Biochemist: The target is D,D-heptose 1,7-bisphosphate phosphatase from Chloroflexota.

Target sequence: MPRAVFIDRDGVICRNRKDHVKDWREFRFLPGALDALARLARTDLRVVIVTNQAVINRGIIPAEMVEEIHRRMVSAIEETGGRVNGVFYCPHQPDEGCDCRKPRPGLLLQAAERLALDLPGSYLIGDAEADMRAGRAVGCHRFLVLTGRGRRQLLRCWLHGERGFTVAPTLGSAVGRILRLESKIGDLLWRREPK

Starting minibinder: MKKTLKELLAEMERSEENGPFDPNSEDYSDEDEMPDLSEETEEAIEALIEKYMKVEEESEEDDDESIDEYNKKLRKEVKEVLKKELKRQ

The two are predicted to dock like this:
Amino acid sequence: MPRAVFIDRDGVICRNRKDHVKDWREFRFLPGALDALARLARTDLRVVIVTNQAVINRGIIPAEMVEEIHRRMVSAIEETGGRVNGVFYCPHQPDEGCDCRKPRPGLLLQAAERLALDLPGSYLIGDAEADMRAGRAVGCHRFLVLTGRGRRQLLRCWLHGERGFTVAPTLGSAVGRILRLESKIGDLLWRREPK
Amino acid sequence: MKKTLKELLAEMERSEENGPFDPNSEDYSDEDEMPDLSEETEEAIEALIEKYMKVEEESEEDDDESIDEYNKKLRKEVKEVLKKELKRQ
């Protein structure tokens, strides 16, 4: 089964906004994000974006606008050499009792079913405690980045008892770590194969 | 419900013995429930994070194990700074 890198959108790929990203003009890639995604495209890891988008059910923007933002985001990633194998979002507010809003793992499970993914063999990169909890629920190797909300969320994680994730400064740093881990896996398989 | 720094530090230490919480727990909240910290404590935590970021940036093809040990050291140092804040309160 293929493995994936699950990546949060806000604060990881694009600048986090307190007033939300409401149209494409408000979407800005973080420095180094496009390069990091291009580096991932050189592997066979699936690249899956997972994001909570309560702006939809709060009535701030319609789902069609979020989907247009995502189409333009994917286009920009592909134009710079990246690849996106899926984008999954949750439209719900925290109190709606859904299965998909992080920290619940529903978006990861949906992606795994659709793309036939090996979740314990996969990675998750986010800037928030909700990401760390969702990834732990399905056994992903987790990275908390310090962009977006990450510095404050790191403290929140530790004070709430969440641990066992890797701290990385940026998406680029997390991707660099993943590529080194993937290289070590390849080395182990090579040493077993020569006989 | 806001938790005090004392309660949060106890929970931080408890997780070291009992493991992480159930990710589907109803206790999770999206709201920011962080206690107020003095400027001295916030600056100390930021300095520790900056120190860690420089080590990570200068680390090249080092063993992932040594980087993971540095993550654990950062967590311990942050915990000690928070304990000092609790004594001032």

Structural biologist: All the structures and outcomes here are computed, and none is measured experimentally.

Biochemist: The first trial puts threonine in place of the binder's Pro20. What happens?

Structural biologist: This loop proline rests against the target's Arg136. The mutant ranks about the same and is not kept. Threonine finds no lasting partner, which suggests the proline's contact matters little.

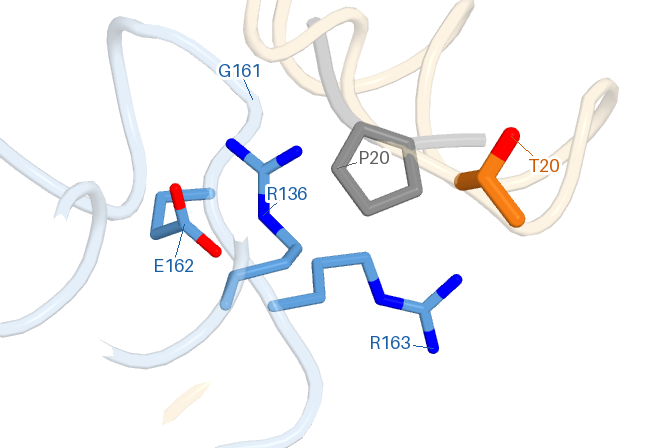
Threonine in place of Pro20 near the target's Arg136 and Arg163, with the old side chain gray, the new one orange and target residues blue. Only one of the repeated predictions is pictured each time, with dashes for its possible hydrogen bonds; some don't hold up in repeat predictions, and the text doesn't count them.

Biochemist: What about valine in place of Met12, with phenylalanine in place of Val78?

Structural biologist: Met12, in helix 1, lies against the target's Trp158 and Leu159, and Val78, in helix 3, meets Trp158. The pair ranks far worse. Val12 reaches only Leu159, Phe78 spreads across the target's Leu155, Trp158 and Leu159, and the binder shifts. Lost reach, crowding or both could be responsible.

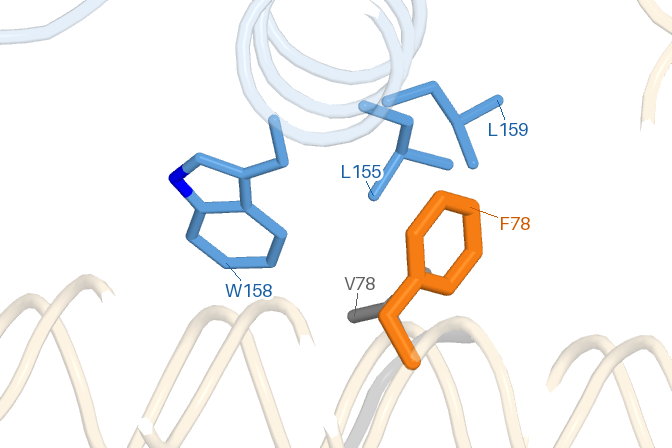
Phenylalanine in place of Val78, with the target's Leu155, Trp158 and Leu159.

Biochemist: And serine in place of Tyr52, plus tryptophan in place of Asp64?

Structural biologist: Tyr52, in helix 2, touches the target's Val167 and hydrogen-bonds to its backbone. Asp64, in helix 3, only grazes the target's Arg177, Arg180 and Leu181. The ranking hardly moves, so neither is kept. Ser52 loses contact, while Trp64 settles against the target's Tyr123, His141, Phe143 and Leu181. A loss and a gain may cancel.

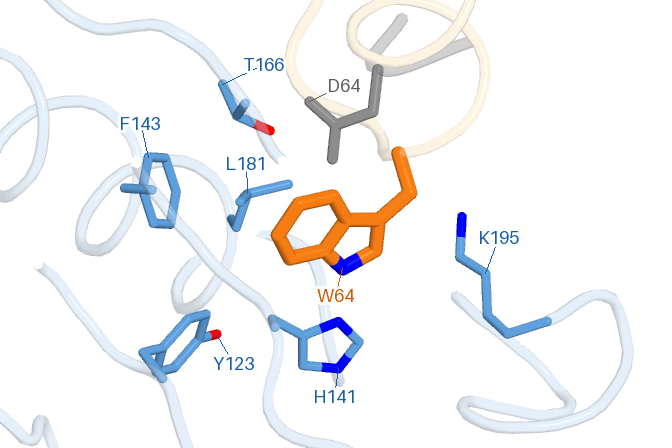
Tryptophan in place of Asp64, with the target's Tyr123, His141, Phe143 and Leu181.

Biochemist: Next comes glycine in place of Asp32, with threonine in place of Ile49.

Structural biologist: Asp32, in a loop, forms a salt bridge with the target's Arg152. Ile49, in helix 2, skims the target's Leu146, Arg151 and Leu154. This design ranks lower. Thr49 sits against Leu146, but glycine gives up the bridge and may loosen the loop. That is a plausible cost, though neither mutation is tested alone.

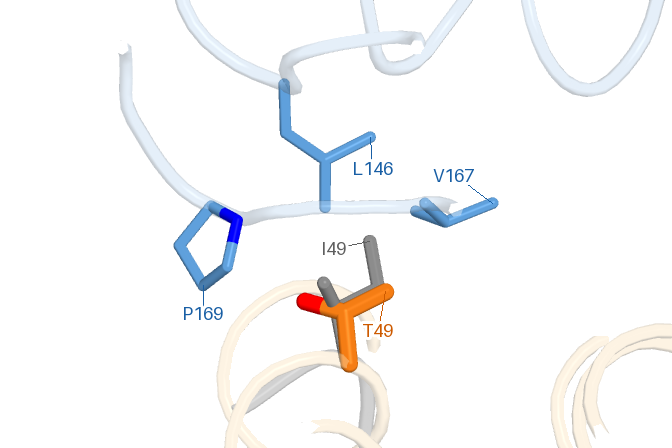
Threonine in place of Ile49, with the target's Leu146, Val167 and Pro169.

Biochemist: How does glutamine in place of Asp22 fare?

Structural biologist: That loop aspartate has no consistent partner on the target. The mutant ranks better and becomes the working design. Gln22 merely brushes the target's Arg136, which the binder's Pro20 leaves, so the contacts don't explain the gain.

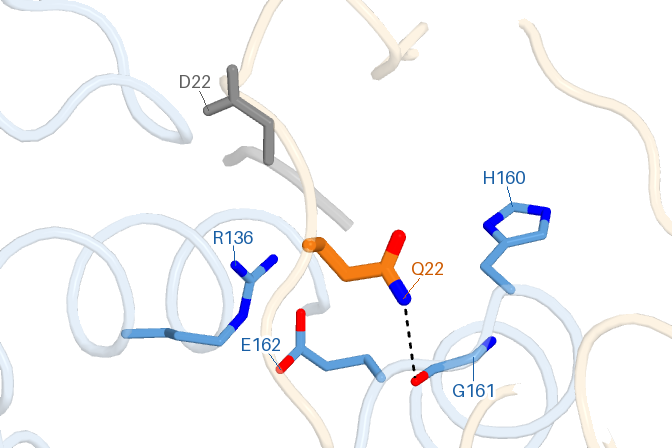
Glutamine in place of Asp22, near the target's Arg136, His160 and Gly161.

Biochemist: Now glutamine in place of Glu16, and asparagine in place of Ser25?

Structural biologist: Glu16, in helix 1, is just within reach of the target's Arg163, and Ser25, in the loop, hydrogen-bonds to the target's Arg104. The result ranks level with the working design, which stands. Gln16 gains a backbone hydrogen bond to Arg163, and Asn25 bonds to the target's Arg133 instead. Rearranging these polar contacts apparently brings no net benefit.

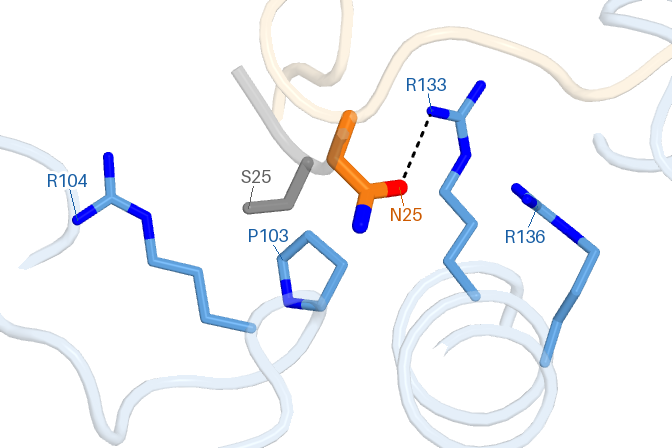
Asparagine in place of Ser25, with the target's Arg104 and Arg133.

Biochemist: What of valine in place of Phe21, together with aspartate in place of Glu50?

Structural biologist: In the working design, Phe21 in the loop makes only glancing contact with the target's Arg136. Glu50, in helix 2, forms a salt bridge with the target's Arg151. The pair ranks higher, and both are carried forward. Val21 makes a backbone hydrogen bond to Arg136, Pro20 returns to that arginine, and the shorter Asp50 keeps the bridge. The loop may sit better, but the credit can't be divided.

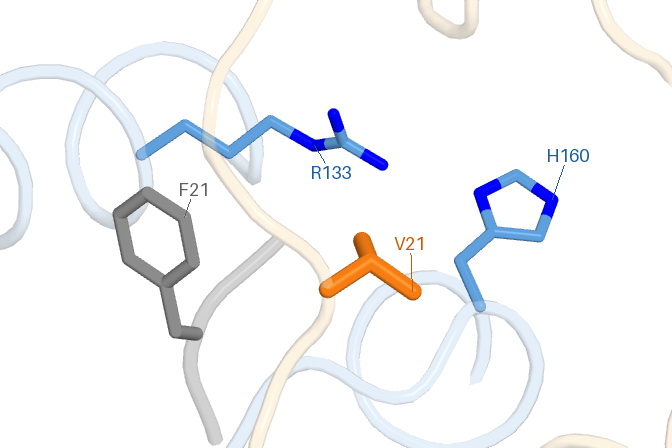
Valine in place of Phe21, near the target's Arg133 and His160.

Biochemist: Suppose we have arginine in place of Tyr28.

Structural biologist: This loop tyrosine nestles among the target's Pro103, Glu129, Ala130 and Arg133. The mutation ranks worse. Arginine holds no stable contact, and the salt bridge from the binder's Asp30 to the target's Arg101 disappears. The ring probably anchors the loop in a way a flexible, charged side chain cannot.

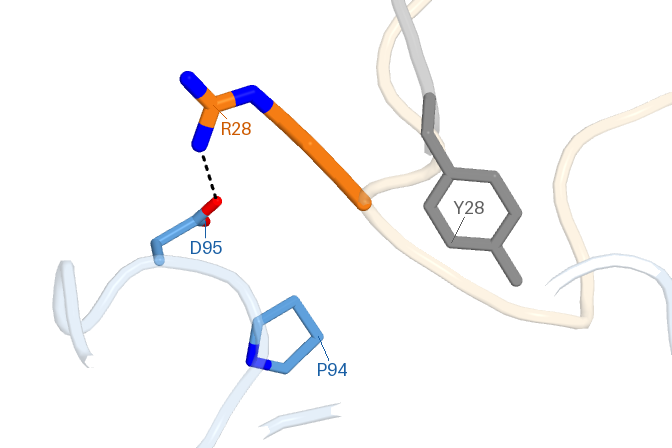
Arginine in place of Tyr28, with the target's Pro94 and Asp95.

Biochemist: And histidine in place of Pro20?

Structural biologist: Pro20 now lies against the target's Arg136 and Arg163. The design ranks neither higher nor lower, and proline stays. Histidine scarcely reaches Arg163, and Val21 loses its hydrogen bond. As with threonine, the position seems tolerant.

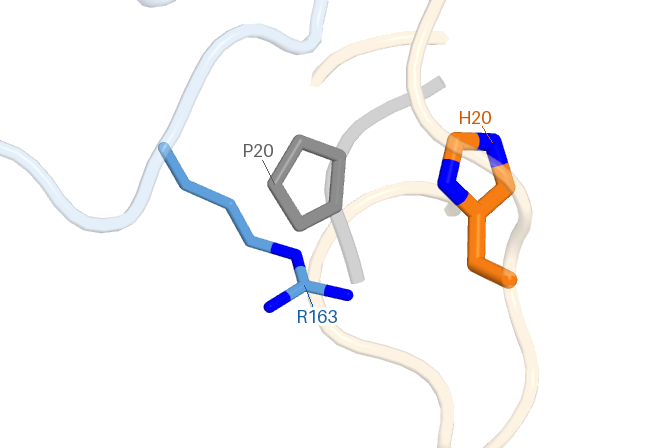
Histidine in place of Pro20, with the target's Arg163.

Biochemist: What follows from tryptophan in place of Val78, with methionine in place of Leu82?

Structural biologist: Both sit in helix 3, Val78 against the target's Trp158 and Leu82 against its Leu159. This combination ranks far lower. Trp78 covers the target's Leu155, Trp158 and Leu159, but Met82 loses contact, and the binder's Glu11 and Ser15 leave the target's His160 and Gly161. A large ring at 78 may pry the neighbors away, though both such rings come with a second mutation.

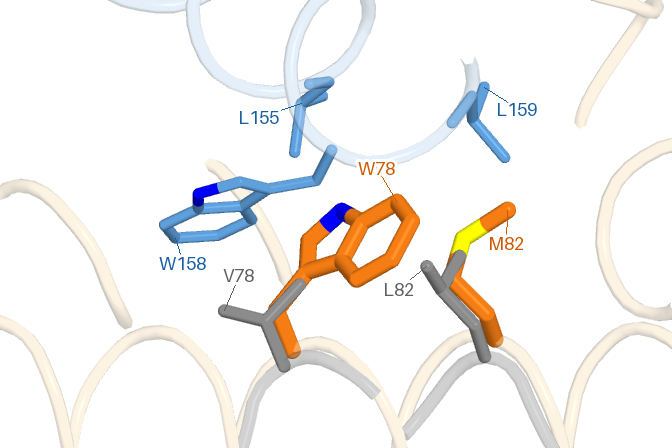
Tryptophan in place of Val78 and methionine in place of Leu82, with the target's Leu155, Trp158 and Leu159.

Biochemist: How about glutamate in place of Tyr28?

Structural biologist: The tyrosine still occupies its site by the target's Pro103, Glu129, Ala130 and Arg133. Glutamate ranks worse. It finds no regular partner, and the binder's Ser29 and Asp30 lose their links to the target's Arg156 and Arg101. Since either charge costs something, the missing ring is the likelier cause.

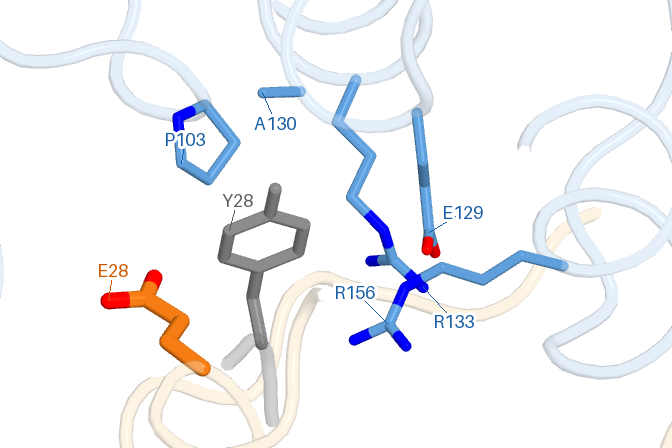
Glutamate in place of Tyr28, with the target's Pro103, Glu129, Ala130 and Arg133.

Biochemist: Then tyrosine in place of Glu56, and phenylalanine in place of Arg75?

Structural biologist: Glu56, in helix 2, touches the target's Pro169. Arg75, in helix 3, leans on the target's Trp158, close to the like-charged Arg163. The new design ranks better and takes over as the working design. Tyr56 covers the target's Pro169 and Ser173, while Phe75 lies against both Trp158 and Arg163. Broader packing and relief of charge repulsion could each contribute.

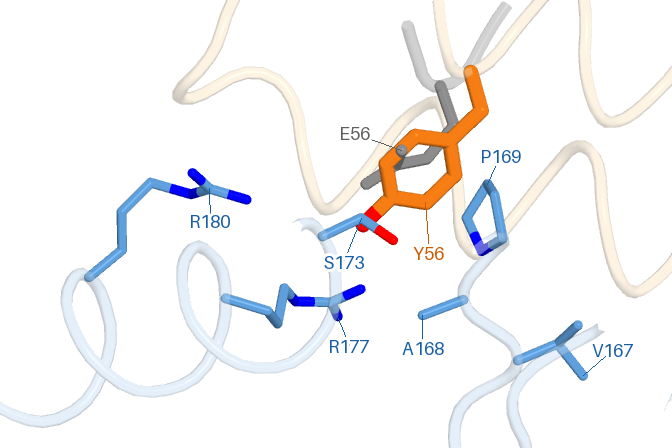
Tyrosine in place of Glu56, with the target's Pro169 and Ser173.

Biochemist: What does aspartate in place of Gln22 do?

Structural biologist: Gln22 still only brushes the target's Arg136. Restoring the original residue ranks much the same, so glutamine stays. Aspartate makes equally faint contact, suggesting that glutamine's earlier advantage depends on the surrounding sequence or is not robust.

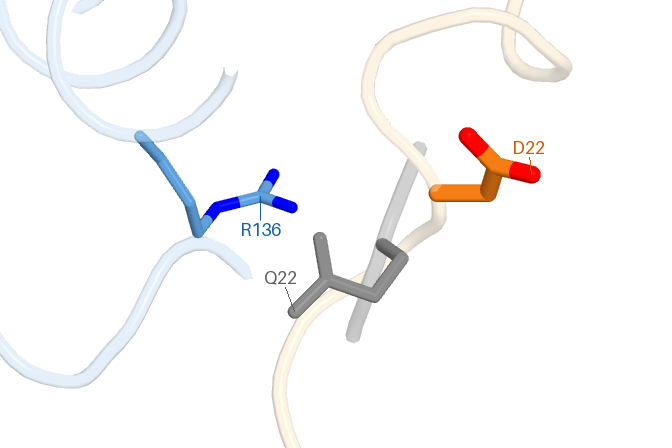
Aspartate in place of Gln22, with the target's Arg136.

Biochemist: And aspartate in place of Glu42?

Structural biologist: Glu42, in helix 2, has no persistent contact with the target. The ranking is essentially unchanged, and the mutation is left behind. Aspartate has no partner either, as one might expect when shortening an unengaged acid.

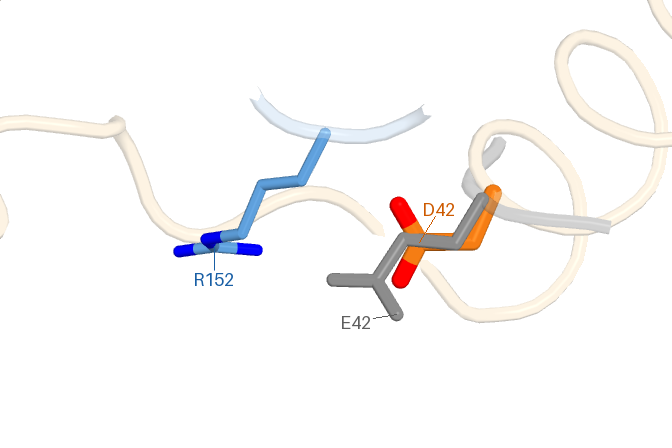
Aspartate in place of Glu42, near the target's Arg152.

Biochemist: What about alanine in place of Leu9?

Structural biologist: Leu9, in helix 1, makes only slight contact with the target's Leu159. The mutant ranks far worse. Alanine is out of contact, and the binder's Glu11, Pro20 and Ser29 lose their hold on the target's His160, Arg163 and Arg156. Leucine's own contact seems too small to explain this, so it may support the binder's fold.

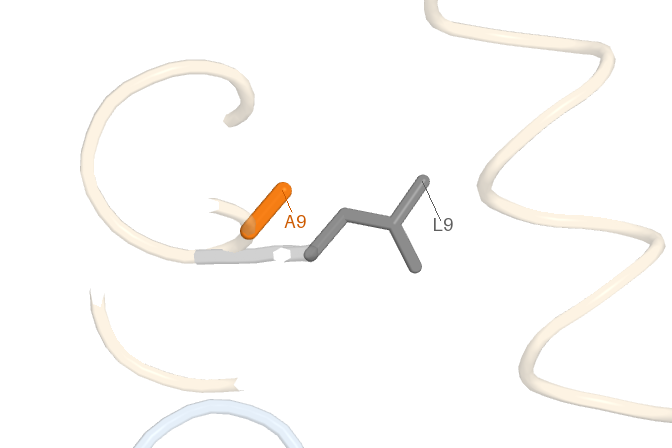
Alanine in place of Leu9, with no target residue close enough to be drawn.

Biochemist: Which design is best overall?

Structural biologist: The one carrying Val21, Gln22, Asp50, Tyr56 and Phe75. It ranks far better than the start, and its interface is predicted with confidence.

Final sequence: MKKTLKELLAEMERSEENGPVQPNSEDYSDEDEMPDLSEETEEAIEALIDKYMKVYEESEEDDDESIDEYNKKLFKEVKEVLKKELKRQ

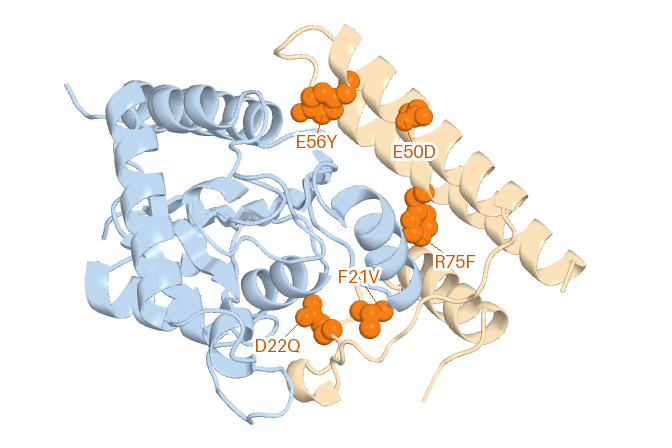
The final complex, with the target pale blue, the binder pale orange and the side chains that differ from the start as orange spheres.

Biochemist: So what does this target want from a binder?

Structural biologist: The predictions favor a close hydrophobic fit around the target's Trp158 and Leu159, supplied by the binder's Leu8, Met12, Met34, Leu74, Phe75 and Val78, with Leu9 probably supporting it. They favor a ring at binder position 28, against the target's Pro103 and Arg133. Aromatics at 56, over the target's Pro169, and at 75, beside its Trp158 and Arg163, are favored as a pair. The binder's acids meet the target's arginines: Asp30 with Arg101, Glu46 and Asp50 with Arg151, and Asp64 and Asp68 with Arg177.

Binder positions 20 and 42 tolerate the replacements tried. The predictions argue against a charged residue at 28 or alanine at 9. Less certainly, because these come in paired mutations, they argue against a bulky ring at 78 or giving up the salt bridge at 32.